# Edits to a minibinder against a Brevibacillus integron-associated effector binding protein

Target, an integron-associated effector binding protein domain-containing protein from Brevibacillus (possibly a single domain of it): MEDIIVEPGIGIGPIKLGMTREEVKAHEQEWPLKYVTFLIQYEENKVSFIEVPIDTYNFSGGFSCFVYGIDVVHTKATQLAEKIDKISNYTRDDGAKWGDRYAFPEIGLGFWREVVLNEEDLETEKFKNLDPVIQEDRLRNQYFSTVFVMYPMV

Starting minibinder: MKKNYRLIIFRIEKGEDGEELPPRIAAVRNLEVDLETLKKPARQMAEYRLDDDDLDAEEEDGTLKFSPDEKGDKIVITIEELD

All structures and changes in binding described here came from computation, not experiment.

## 1. A27->R and M45->P

Combining A27->R in binder strand 2 with M45->P in helix 1 gave a large predicted loss against the starting design, the initial reference. A27 had rested against target D55, and M45 against target D137. The mutant could not be placed reliably on the target. Proline may have disrupted the helix, or arginine crowded the strand, but the effects could not be separated.

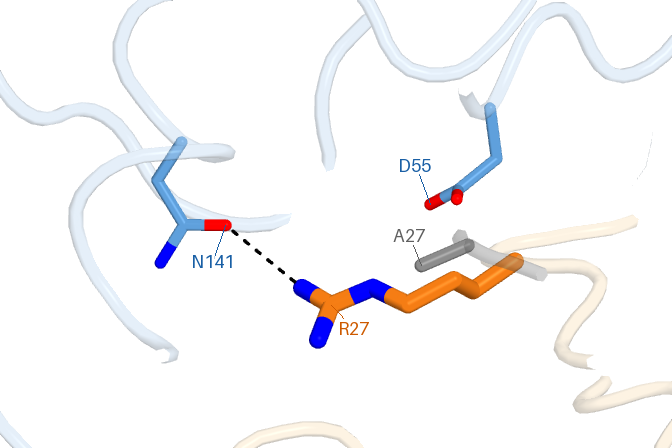
A27->R beside target D55 and N141, with the old side chain gray, the new one orange and target residues blue. Only one of the repeated predictions is pictured each time, with dashes for its possible hydrogen bonds; the text counts only contacts that most of the models share.

## 2. A26->Y

In strand 2, A26->Y was expected to hurt binding severely. The alanine had lain against target E114, its backbone hydrogen-bonded to target S145. With tyrosine, no dependable binding mode emerged, suggesting that an aromatic ring was too large for this closely held position.

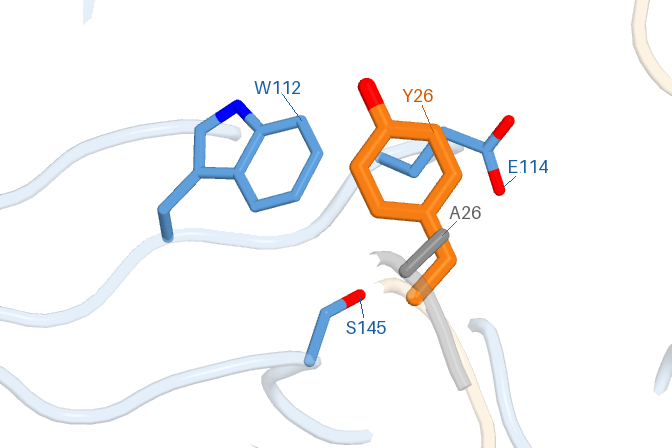
A26->Y near target W112, E114 and S145, with the mutant overlaid on the reference pose.

## 3. R29->Q and L31->N

A predicted loss followed the strand 2 edits R29->Q and L31->N. R29 had formed salt bridges with target D55 and D137, hydrogen-bonded to the D55 backbone and touched target Y57 and R140, whereas L31 had no stable partner. The mutant's placement was uncertain. Removing a positive charge between acidic residues was a plausible cause, although L31->N may have contributed.

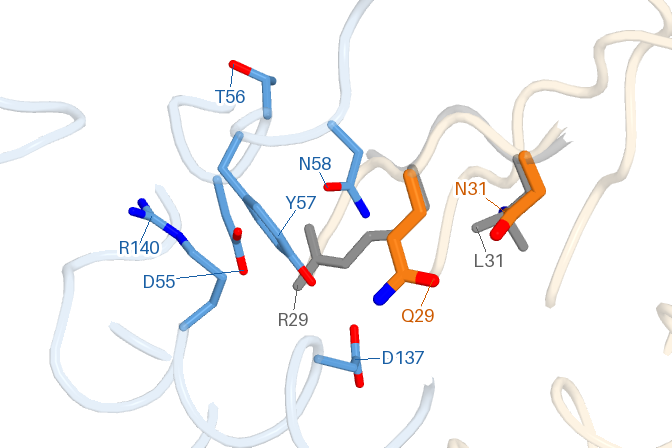
R29->Q and L31->N overlaid on the reference pose, with target D55, T56, Y57, N58, D137 and R140.

## 4. A26->T

The strand 2 edit A26->T produced a large predicted gain. Threonine kept alanine's contact with target E114, added a hydrogen bond to it and reached target W112, although the backbone bond to target S145 was no longer seen. Binder L31 also gained contact with target V133. Threonine favors strands, and its hydroxyl and methyl groups probably suited this polar and aromatic site without tyrosine's bulk. This mutant became the reference.

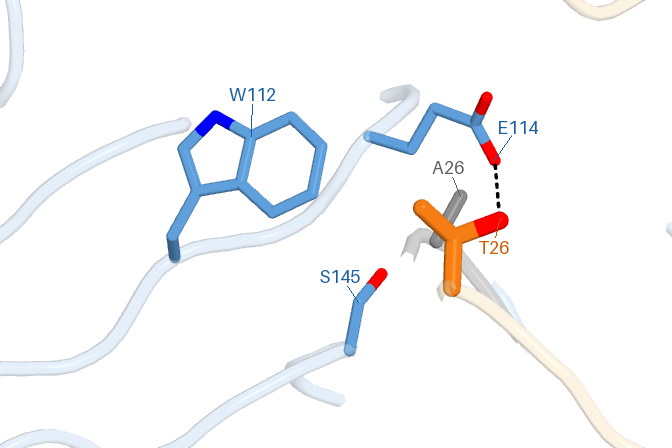
A26->T with target W112, E114 and S145.

## 5. T26->D and N30->Y

Together, T26->D and N30->Y in strand 2 were expected to hurt greatly. T26 had engaged target W112 and E114, while N30 had touched target N58 and hydrogen-bonded to its backbone. No trustworthy complex was obtained. Aspartate would bring a negative charge close to E114, but the added tyrosine could equally have been responsible.

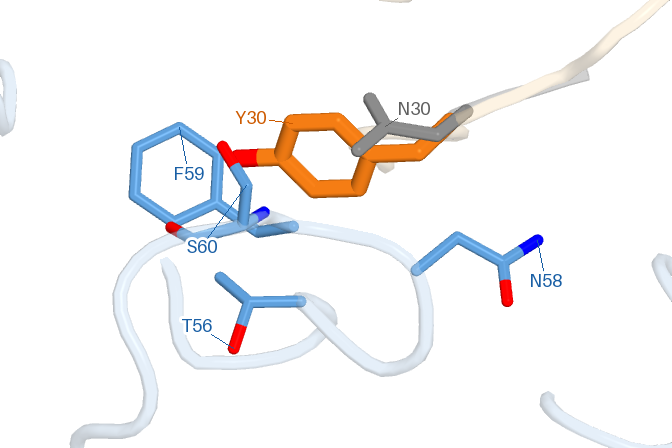
N30->Y superimposed on the reference pose, near target T56, N58, F59 and S60.

## 6. N30->T

N30->T, in strand 2, left predicted binding essentially unchanged. Asparagine's contacts with target N58 gave way to a glancing contact with target F59, and binder M45 lost touch with target I134. The hydrogen bond to the N58 backbone therefore seemed dispensable. The reference retained N30.

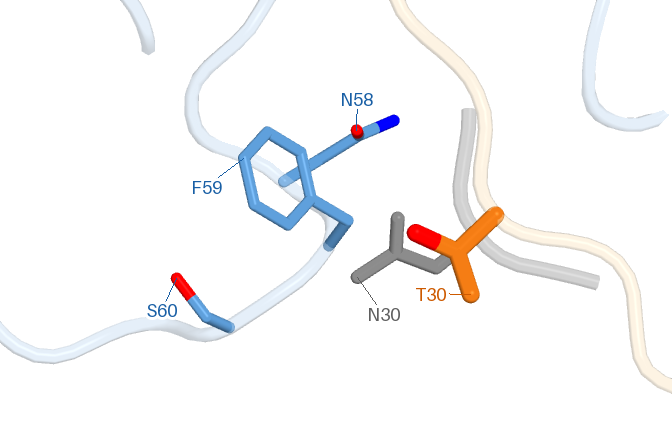
N30->T beside target N58, F59 and S60.

## 7. I25->T

Little change in binding was predicted for I25->T in strand 2. Isoleucine had lain against target T37 and P53, and the smaller threonine reached only P53. This position apparently did not require a fully hydrophobic side chain. The edit was not kept.

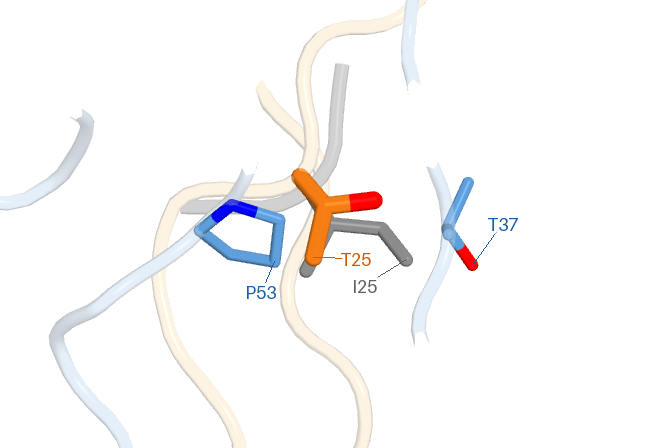
I25->T with target T37 and P53.

## 8. R29->N

On its own, the strand 2 edit R29->N caused a large predicted loss. Asparagine hydrogen-bonded to target D137 but replaced neither arginine's salt bridges with target D55 and D137 nor its bond to the D55 backbone. Binder V28 also lost its backbone pairing with D55, and binder R49 its contact with target V115. Arginine's reach and charge appeared to outweigh any repulsion from nearby target R140.

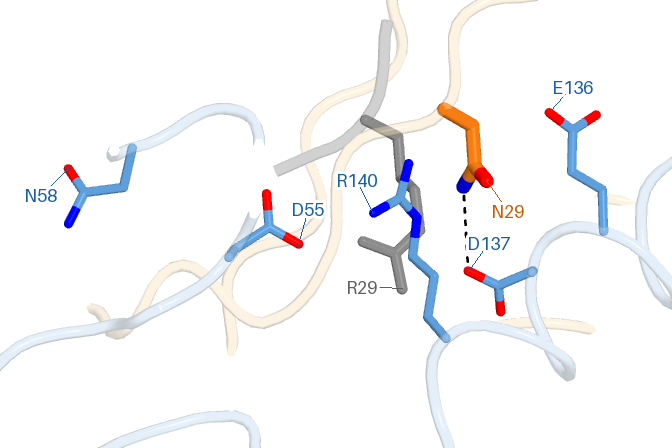
R29->N among target D55, N58, E136, D137 and R140.

## 9. M45->I and Y48->V

The helix 1 pair M45->I and Y48->V was expected to hurt binding substantially. M45 had contacted target I134 and D137, and Y48 target V115 and R138. The mutant had no well-defined position on the target. Both replacements branch near the backbone, which helices tend to disfavor, and have shorter reach, so either could have weakened this patch.

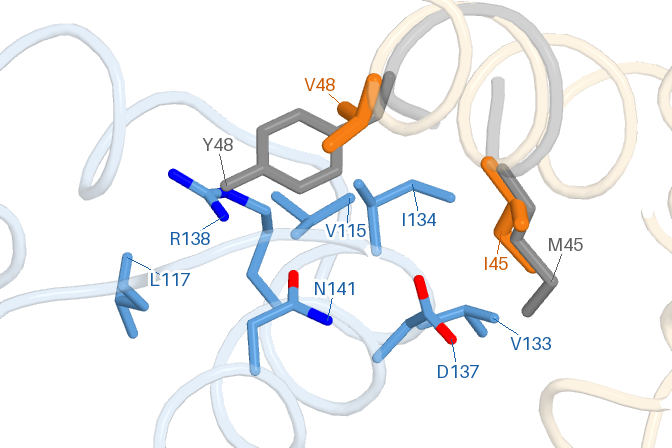
Y48->V and M45->I with target V115, L117, V133, I134, D137, R138 and N141.

## 10. N30->Y and D51->N

A large predicted loss came from N30->Y in strand 2 with D51->N in a loop. Tyrosine lay against target F59 instead of N58, and the faint contact of D51 with target K126 disappeared. The binder shifted, separating its I25 from target P53 and breaking the backbone bond between its V28 and target D55. Since threonine had been tolerated at position 30, tyrosine's bulk was a possible cause, though it was never tested alone.

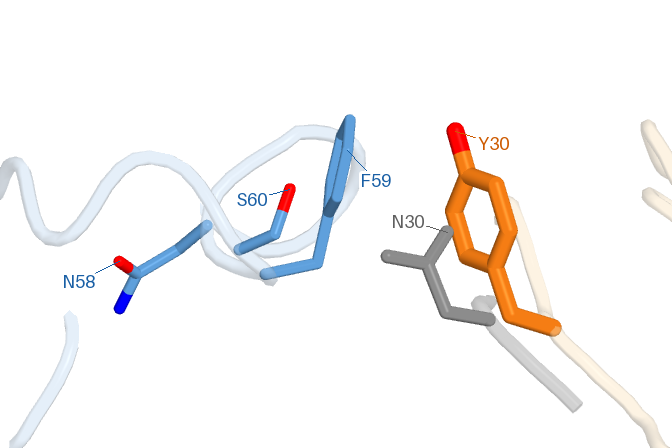
N30->Y near target N58, F59 and S60.

## 11. K40->Y

K40->Y in helix 1 was expected neither to help nor to hurt. Lysine had only grazed target D131, and tyrosine found no lasting partner, consistent with a position at the margin of the interface. The reference stood.

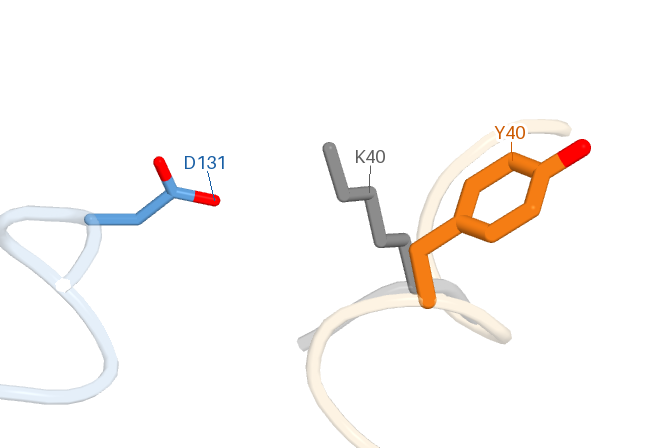
K40->Y and target D131.

## 12. R24->L

The mutant carrying R24->L in strand 2 showed a predicted gain. Arginine had formed a salt bridge with target E51 and touched target W112. Leucine gave up the bridge but nestled among target L39, E51, W112 and T146, while binder I25 lost contact with target T37. Covering this partly hydrophobic surface was probably worth more than the charge pair. The edit entered the reference.

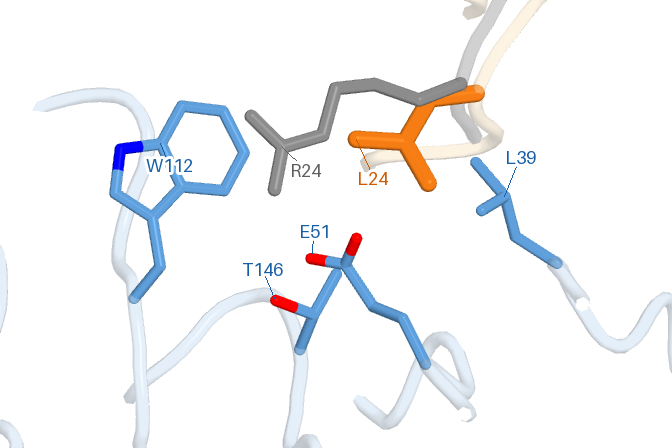
R24->L among target L39, E51, W112 and T146.

## 13. V28->L

V28->L, also in strand 2, was expected to hurt. Like valine, leucine made a backbone hydrogen bond with target D55 and touched target T56, and binder I25 even regained target T37. These contacts did not explain the loss, although valine's greater preference for strands may have mattered.

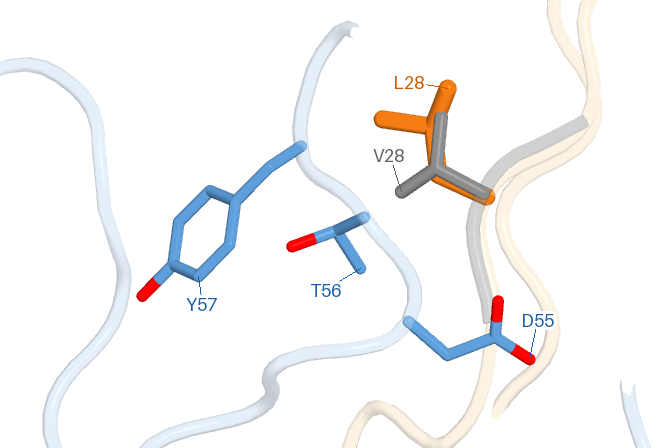
V28->L beside target D55, T56 and Y57.

## 14. I25->Q and P41->Y

I25->Q in strand 2 and P41->Y in helix 1 were jointly expected to help. Glutamine kept isoleucine's contact with target P53 and also reached target T37, forming a hydrogen bond. Proline had touched only target I134, whereas tyrosine spread over target D131, V133 and I134 and hydrogen-bonded to D131. Binder A27 gained contact with target D55, and binder R29 no longer held its charge close to target R140. Both new side chains combined packing with hydrogen bonding, so neither could be credited alone. Both passed into the reference.

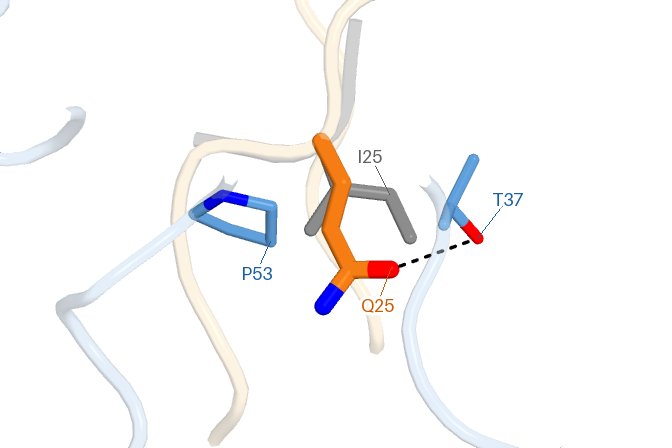
I25->Q with target T37 and P53.

## 15. Y48->E and L82->E

Pairing Y48->E in helix 1 with L82->E near the C terminus gave a predicted loss. Tyrosine had lain against target V115, D137 and R138, hydrogen-bonding to D137 and to the backbones of D137 and R138. Glutamate kept V115 and formed salt bridges with target K126 and R138, while position 82 made no stable contact in either form. The binder moved: its R11 switched from target E114 to E51, and its L24 left target W112 and met P53. The new charge pairs seemingly did not compensate, although an indirect effect of L82->E remained possible.

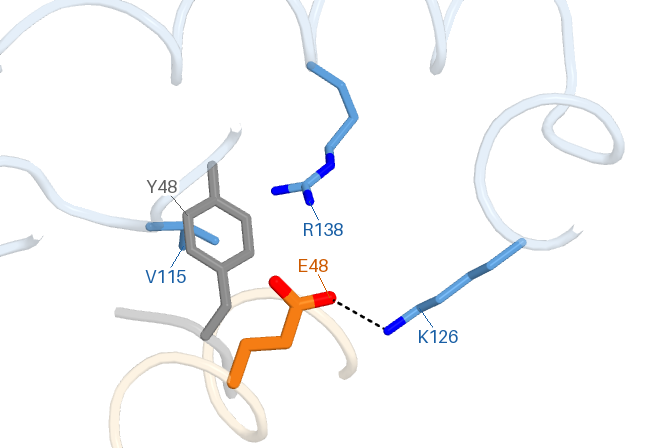
Y48->E near target V115, K126 and R138, with the reference binder overlaid on the new pose.

## 16. P22->E and E47->Q

No appreciable change was predicted for P22->E in a loop with E47->Q in helix 1. Position 22 merely brushed target L39 before and after, and position 47 had no consistent partner. Both seemed peripheral, and neither edit was retained.

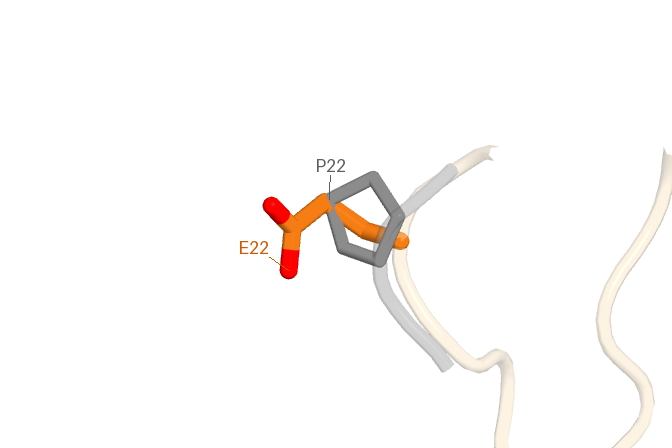
P22->E, with no target residue near enough to be shown.

## 17. R6->N

In strand 1, R6->N was expected to hurt. Arginine had made no stable target contact, and asparagine only skimmed target Y57, yet the binder was repositioned. Its R11 again traded target E114 for E51, its E13 approached the like charge of E51, and its L24 lost target W112, while its P22 settled against target L39. The shift may have accounted for the loss, but the contacts did not reveal why it occurred.

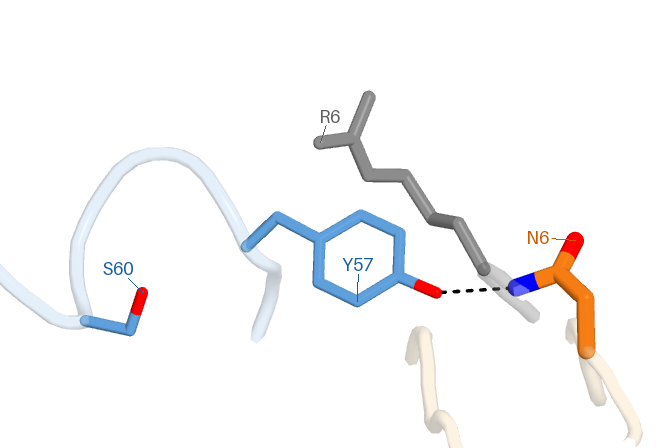
R6->N with target Y57 and S60.

## Resulting design and target preferences

The best design was mutant 14, which carried R24->L, I25->Q, A26->T and P41->Y. It showed a large predicted gain over the starting design, with a confidently modelled interface.

Its sequence: MKKNYRLIIFRIEKGEDGEELPPLQTAVRNLEVDLETLKKYARQMAEYRLDDDDLDAEEEDGTLKFSPDEKGDKIVITIEELD

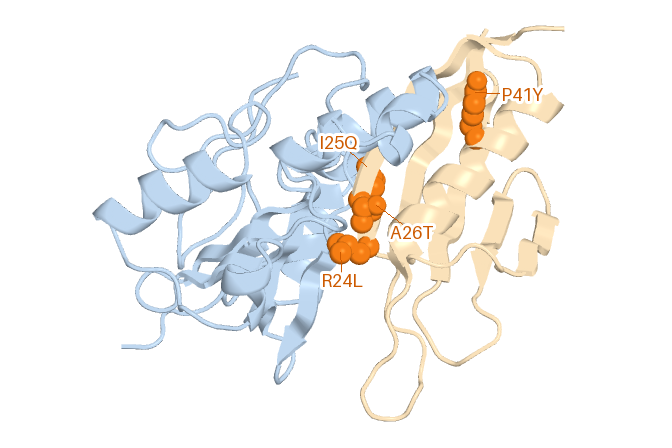
The final complex, with the target pale blue, the binder pale orange and side chains differing from the start as orange spheres.

The predictions favored an interface built on binder strand 2 and helix 1. Along the strand, they preferred hydrophobic leucine at 24 against target L39 and W112, and small, hydrogen-bonding threonine at 26 beside target W112 and E114. Valine was preferred to leucine at 28, where the backbone paired with target D55, and long, positive arginine at 29 bridged target D55 and D137. Binder R11 and R49 supplied further salt bridges to target E114, though neither was edited.

On the helix, the favored designs kept M45 and Y48 against the target surface around I134, D137 and R138. Tyrosine at 41, reaching target D131, was favored jointly with glutamine at 25, reaching target T37. Binder positions 22, 40 and 47 tolerated the edits tried.

The predictions argued against a large aromatic at 26, a short neutral residue at 29 and asparagine at 6. On the weaker evidence of paired edits, they also discouraged aspartate at 26, arginine at 27, tyrosine at 30 and replacement of M45 or Y48.